# Shaping a nanobody against a MerR family regulator

How does a binder cover a surface that is both oily and charged? On this MerR family transcriptional regulator, methionines that favor nonpolar company lie among acidic side chains that are costly to bury without a polar partner.

Target: MRVGALARQTGMTRDTIRFYERRGLISSRPSQDPSNSYRDYPDDTVDRLDMIAQARDAGMSIAELEVLVRVMETGDLETFDADRFLAGKIAEIKASIERSKRFVAVLEATRKALSRAVQ

Starting nanobody: DVQLVESGGGLVQAGGSLGLSCAASGTSGFILAVGWYRQAPGKQREMVATSFSNGGTIYADSAKGRFTISRDNAKNTVYLQMNSLKPEDTAVYYCNYLLYSSRRGFEEYWGQGTQVTVSS

Predicted starting complex, target first:
Amino acid sequence: MRVGALARQTGMTRDTIRFYERRGLISSRPSQDPSNSYRDYPDDTVDRLDMIAQARDAGMSIAELEVLVRVMETGDLETFDADRFLAGKIAEIKASIERSKRFVAVLEATRKALSRAVQ
Amino acid sequence: DVQLVESGGGLVQAGGSLGLSCAASGTSGFILAVGWYRQAPGKQREMVATSFSNGGTIYADSAKGRFTISRDNAKNTVYLQMNSLKPEDTAVYYCNYLLYSSRRGFEEYWGQGTQVTVSS
Repeated sequence: MRVGALARQTGMTRDTIRFYERRGLISSRPSQDPSNSYRDYPDDTVDRLDMIAQARDAGMSIAELEVLVRVMETGDLETFDADRFLAGKIAEIKASIERSKRFVAVLEATRKALSRAVQ
Repeated sequence: DVQLVESGGGLVQAGGSLGLSCAASGTSGFILAVGWYRQAPGKQREMVATSFSNGGTIYADSAKGRFTISRDNAKNTVYLQMNSLKPEDTAVYYCNYLLYSSRRGFEEYWGQGTQVTVSS
């Protein structure tokens, strides 16, 4: 599919999609139509971009995603301690979950207090 | 529904070889990783080999140099070639699929298992 269709289906900008391709997180190939210079993305690219978006929302950086993709491409666990990296990232995300839970409690208490003040 | 069917298990003499296969059906979305795990009596299930969608493979130390994972994407089938088998390779072998789709997120599926018995 073309970048325009991919942008429409994912809600991402064309520039964001091209950035992810430049960083090696997704791939494309030249169009089979020699009369144009468009690039074609595999149909599973929609799911790949959604997976990237979820990881970004959870607090993973682009550089961290590049490391994971490289490990998955090479299988090289001897020069990169993937277990330590993943354990550290899991701990960071768990801490973020706890911070969000605490703030929800603050919002609920504030809502209750404001409801009583109106009465 | 996703179904995984392992085959190729059996009884073999030490030093022999077996080829396992796992045919998958009903898969949707992106297959992120496929792999082989095993569980010997009284032991925990352990990873033997994993193949990632972008070409990387990893092996348990006990399998390196003896076992080879491969895929046939057209048949949606993953293989494990096991050479130089030892009695300690005796276990039930399971295939595992890790999938991702925007609708369902991450999903993990296991086969029913195939018995491998290596006699001394």

Residues are numbered sequentially along each chain, not by an antibody scheme. All structures and binding outcomes here come from computer prediction, not experiment. Each candidate is made from the current lead, the best design so far, and compared with it.

## L32D

Q: The binder's L32, in CDR1, rests against target M51 and M72. Will L32D strengthen predicted binding?

A: No, it is predicted to be far weaker, with no reliable pose. Burying a carboxylate against two methionines is probably too costly.

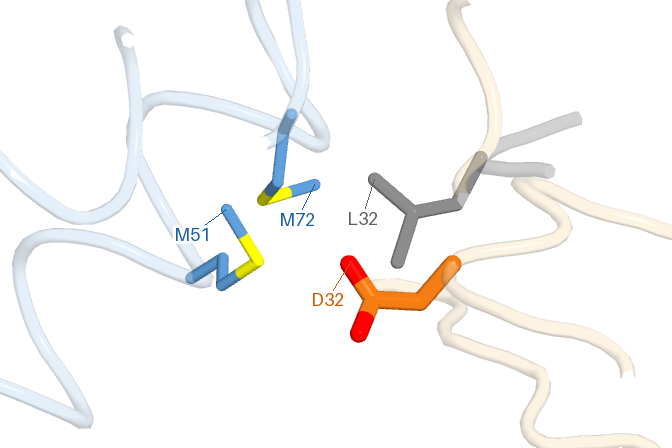
L32D beside M51 and M72, with the old side chain gray, the new one orange and target residues blue. Throughout, dashed lines are the polar contacts of just the one model drawn; only those that persist from model to model count as bonds in the text.

## F52Q

Q: In CDR2, F52 leans on target M72. Is the F52Q variant a worse binder in the model?

A: Yes, far worse, and its placement is uncertain. A polar amide likely makes a poor replacement for a ring against methionine.

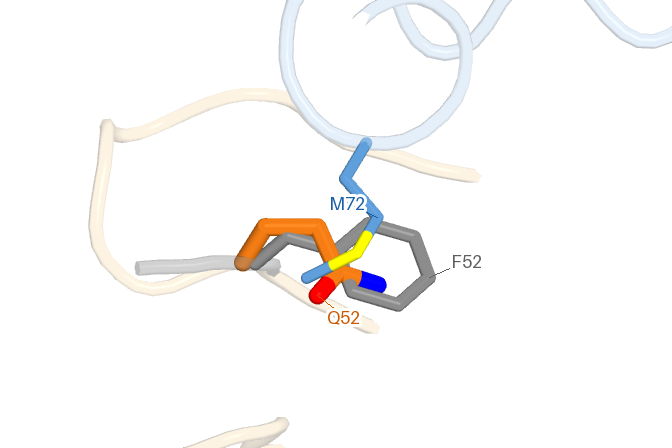
F52Q near M72, overlaid on the earlier pose.

## F30G

Q: F30, in CDR1, lies against target D44, R48 and M51. Does F30G make a better or a worse predicted binder?

A: A much worse one, without a dependable pose. Glycine presumably leaves bare the surface that the ring covers.

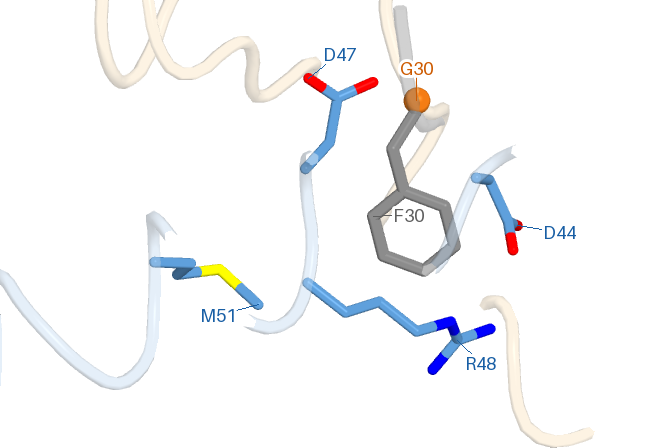
F30G near D44, D47, R48 and M51, overlaid on the earlier pose.

## Y100H

Q: CDR3's Y100 contacts target D47, D50, M51 and Q54, hydrogen bonding to D50 and Q54. Would Y100H be expected to mature affinity?

A: No, predicted affinity erodes sharply, and no clear pose emerges. In this setting, the shorter histidine may not reach tyrosine's partners.

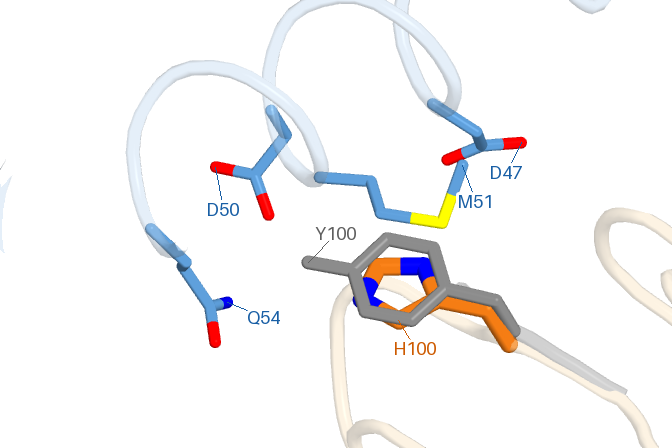
Y100H near D47, D50, M51 and Q54, overlaid on the earlier pose.

## G56V

Q: G56, in CDR2, makes backbone-to-backbone hydrogen bonds with target M72 and E73. Does G56V retain, exceed or fall short of the current lead's predicted binding?

A: It falls far short, with no trustworthy pose. Such a close backbone approach may need glycine's small size and flexibility.

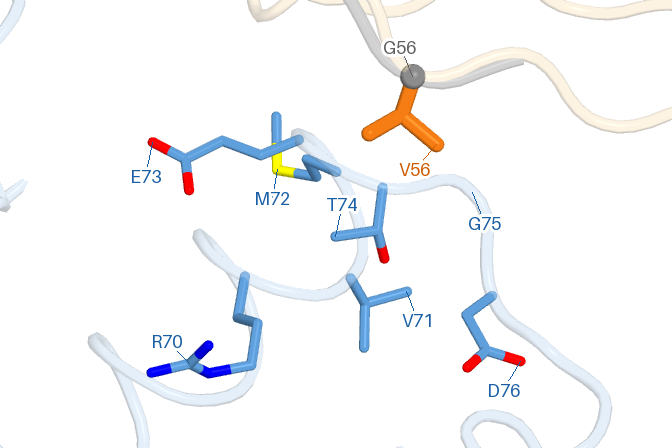
G56V near M72, E73 and their neighbors, overlaid on the earlier pose.

## L98Q

Q: L98, in CDR3, has no lasting contact with the target. Will L98Q let the binder engage more strongly in the model?

A: Yes, far more strongly, and this candidate becomes the current lead. Q98 makes no lasting contact either. Binder S102 gains a hydrogen bond to target D47, while L32 loses M72, F106 loses M51 and Y100 loses its bond to Q54. These shifts hardly explain the gain, which may come from a change in the loop's shape.

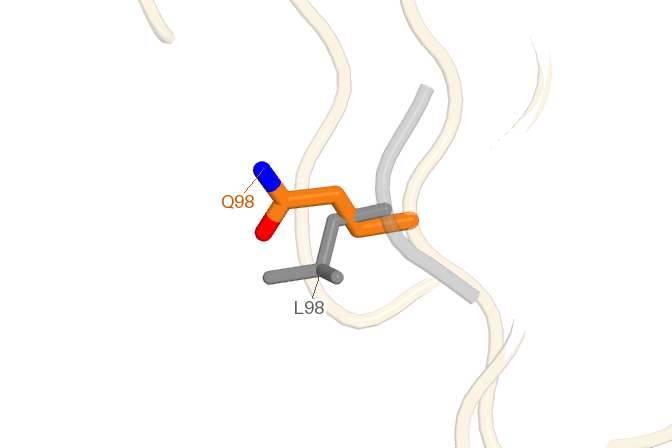
L98Q, with no target residue close enough to draw.

## G29N/F30W/T57Q/Y100K

Q: Binder G29 grazes target D44 and D47, and T57 grazes G75. F30 covers D44, D47, R48 and M51, while Y100 bonds to D50 and touches M51. Is G29N/F30W/T57Q/Y100K predicted to bind worse than the current lead?

A: Yes, far worse, with no settled pose. Four simultaneous substitutions leave the cause unresolved.

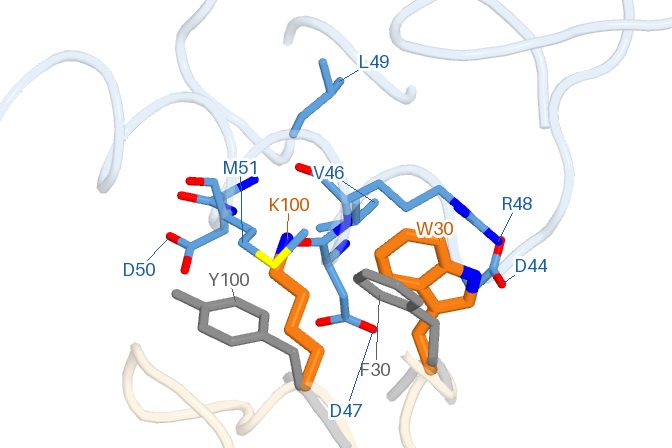
Y100K and F30W near D44, D47, R48, D50 and M51, overlaid on the earlier pose.

## Y100L

Q: The binder's Y100 lies against target D50 and M51 and hydrogen bonds to D50. Does Y100L yield a better or a worse binder in the prediction?

A: A far worse one, which cannot be placed reliably. Leucine could suit methionine, but it has no hydrogen bond to offer D50, a likely drawback.

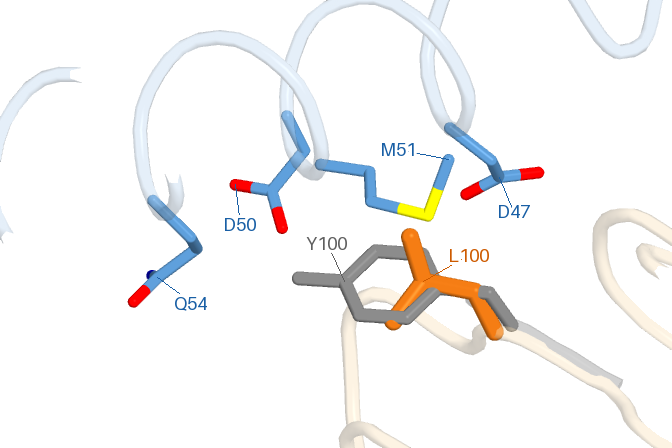
Y100L near D47, D50, M51 and Q54, overlaid on the earlier pose.

## S102R

Q: In CDR3, S102 touches target D50 and bonds to D47 through both backbone and side chain. Would S102R count as affinity-maturing in the model?

A: Yes, predicted affinity improves, and the substitution is carried forward. R102 keeps the backbone bond to D47 and the D50 contact, rests on target V46 and hydrogen bonds to the backbone of Q9. Binder S53 also gains a bond to target R48. Arginine's reach probably helps, and its charge may suit this acidic area, although no salt bridge appears.

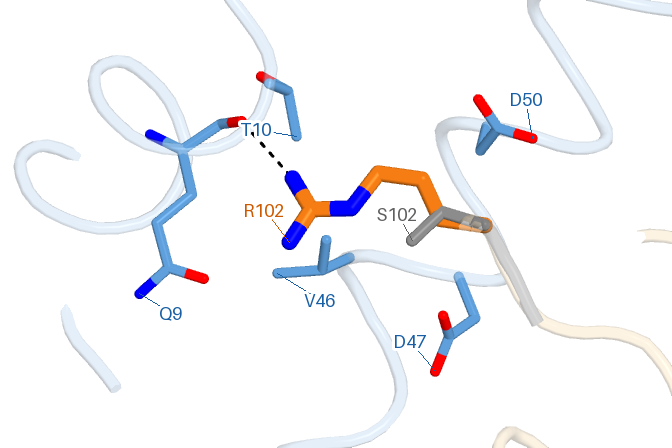
S102R with Q9, T10, V46, D47 and D50.

## F30W/L32I/N54I/R102S

Q: Binder F30 and L32 share target M51, N54 bonds to the backbone of V69 and E73, and R102 reaches Q9 and V46. Does F30W/L32I/N54I/R102S match, exceed or fall short of the current lead's computed binding?

A: It falls far short, and its pose is uncertain. Undoing the arginine and removing N54's amide could both hurt, but neither is isolated here.

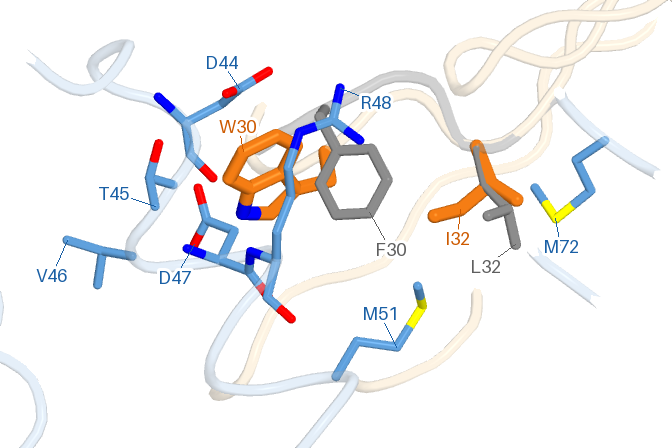
F30W and L32I near D44, D47, R48, M51 and M72, overlaid on the earlier pose.

## F30W

Q: The binder's F30 covers target D44, D47, R48 and M51. Will F30W alone strengthen predicted binding?

A: No, it weakens it greatly. W30 loses D47 and reaches M72. Binder L32 shifts from M51 to M72, F52 moves from M72 to T74 and G75, and S53 loses its bond to R48. Among these neighbors, the larger ring seems to displace the surrounding packing.

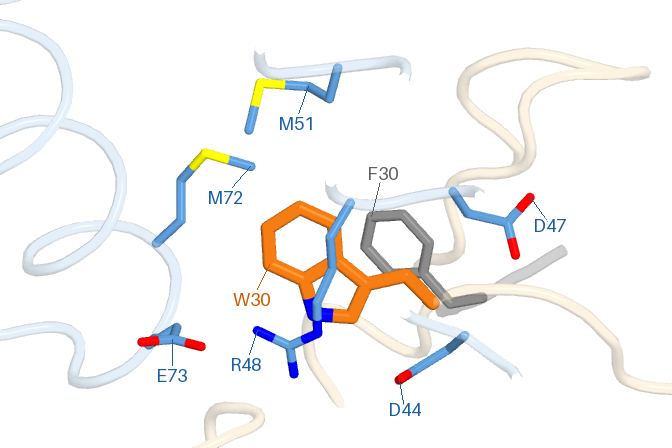
F30W with D44, D47, R48, M51, M72 and E73.

## F52P

Q: Binder F52 sits against target M72. Is the F52P variant expected to bind worse than the current lead?

A: Yes, worse. P52 still touches M72, but binder N54 loses that residue and its bonds to the backbone of V69 and E73. Proline probably preserves the nonpolar contact while distorting CDR2.

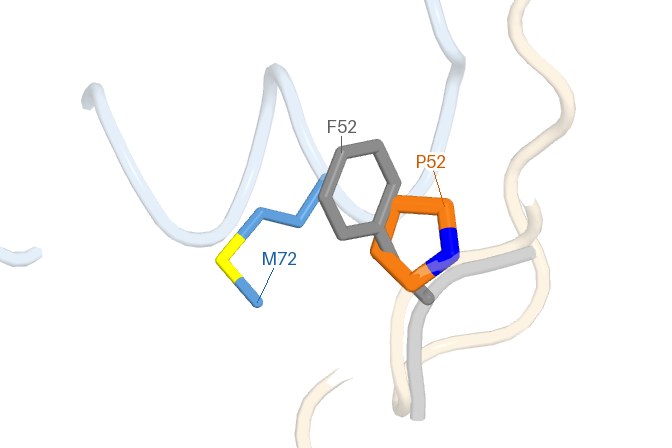
F52P beside M72.

## F30Y/S53D/N54S/I58L

Q: Binder F30 and S53 both meet target R48, N54 bonds to the backbone of V69 and E73, and I58 rests on G75 and L77. Does F30Y/S53D/N54S/I58L make the predicted binder better or worse?

A: Far worse. Y30 hydrogen bonds to R48, S54 bonds to the backbone of M72 and E73, and L58 keeps isoleucine's contacts. D53, however, gives up the R48 bond and sits close to target D44. Repulsion between the two acids is a plausible but untested cause.

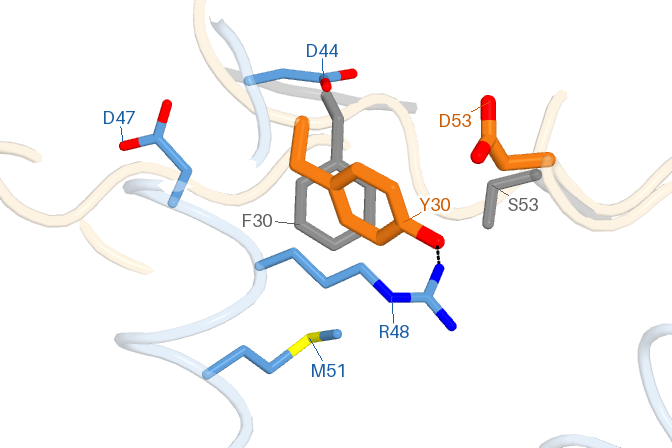
F30Y and S53D with D44, D47, R48 and M51.

## I58V

Q: CDR2's I58 lies on the target loop at G75 and L77. Would I58V be expected to mature affinity?

A: No, predicted affinity stays about flat, and the current lead keeps I58. Valine holds both contacts, and binder Y100 adds one with target D47. Isoleucine's extra carbon appears to matter little.

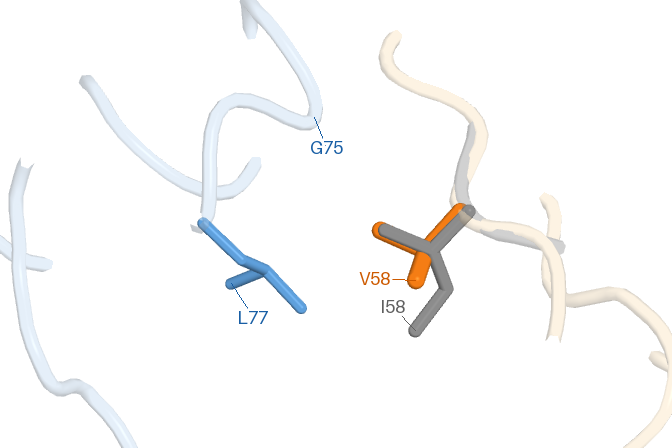
I58V beside G75 and L77.

## F30W/L32I/L99I/Y100H

Q: Binder F30, L32 and Y100 all touch target M51, Y100 also bonds to D50, and L99 makes no lasting contact. Does F30W/L32I/L99I/Y100H retain, exceed or fall short of the current lead's modelled binding?

A: It exceeds it, and all four substitutions are carried forward. W30 covers D44, R48 and M51, I32 only brushes M51 and M72, and I99 stays clear of the target. H100 preserves tyrosine's contacts, including the D50 bond. Framework K64 gains a salt bridge to target E78, while the bonds from S53 to R48 and from N54 to E73 disappear.

F30W and Y100H each fare badly alone, the latter in the starting design, so context evidently matters. Perhaps I32 makes room for tryptophan, but no single substitution can be credited.

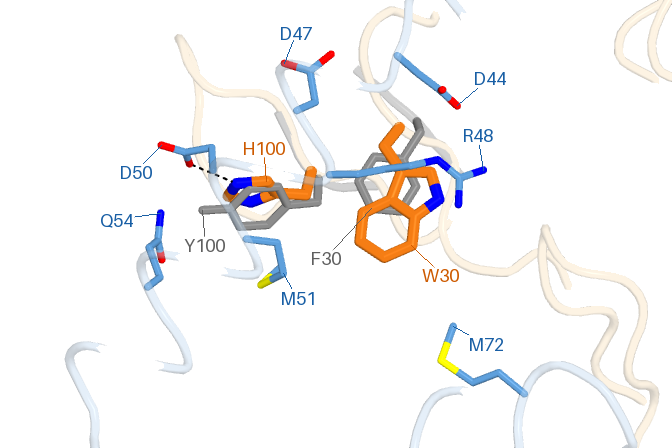
F30W and Y100H with D44, D47, R48, D50, M51, Q54 and M72.

## N54M

Q: Binder N54 now nestles against target M72 and E73. Will N54M bring stronger predicted binding?

A: No, far weaker, with no reliable pose. Methionine may be too long or too nonpolar for a spot so near the target's backbone.

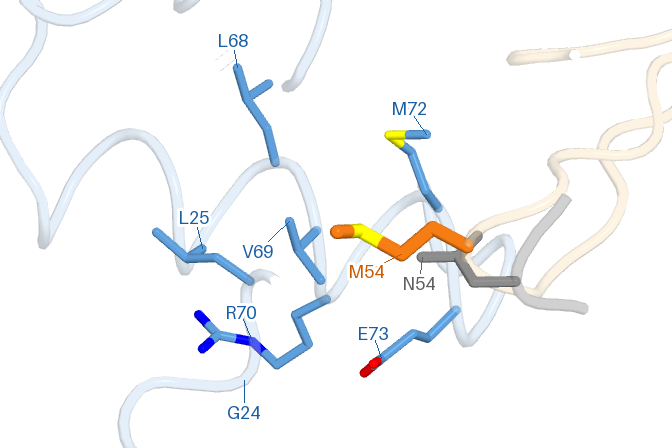
N54M near V69, M72, E73 and their neighbors, overlaid on the earlier pose.

## What the target wants

The best design carries F30W/L32I/L98Q/L99I/Y100H/S102R. It is predicted to bind far better than the starting nanobody, and its interface is modelled with confidence.

Final sequence: DVQLVESGGGLVQAGGSLGLSCAASGTSGWIIAVGWYRQAPGKQREMVATSFSNGGTIYADSAKGRFTISRDNAKNTVYLQMNSLKPEDTAVYYCNYQIHSRRRGFEEYWGQGTQVTVSS

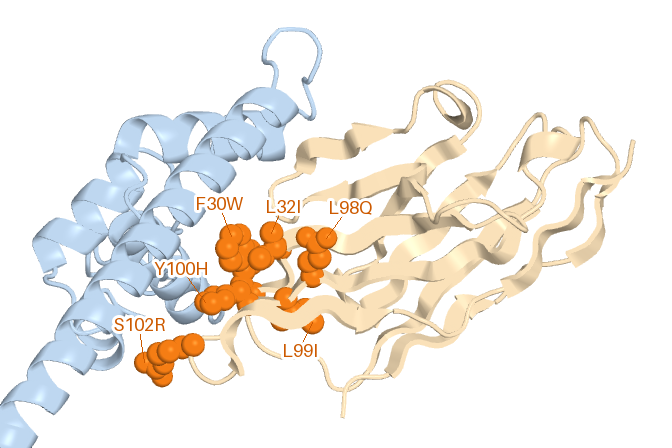
The final complex, with the target pale blue, the binder pale orange and side chains that differ from the start as orange spheres.

Around target M51 and M72, the predictions favor an aromatic ring at binder position 30, a nonpolar side chain at 32 and phenylalanine at 52. Tryptophan at 30 is favored only with accompanying substitutions. Along the target's M72 to L77 stretch, they favor N54, G56 for backbone pairing, and isoleucine or valine at 58.

The acidic areas appear to want polar or positive partners: a hydrogen-bonding ring at 100 for D50 (tyrosine, or histidine in the final setting), arginine at 102 for D47 and the Q9 backbone, and K64 for E78. Glutamine is favored at 98 despite having no steady contact.

The predictions argue against aspartate at 32, glycine at 30, glutamine or proline at 52, methionine at 54, valine at 56 and leucine at 100, and more tentatively against an acid at 53, close to target D44.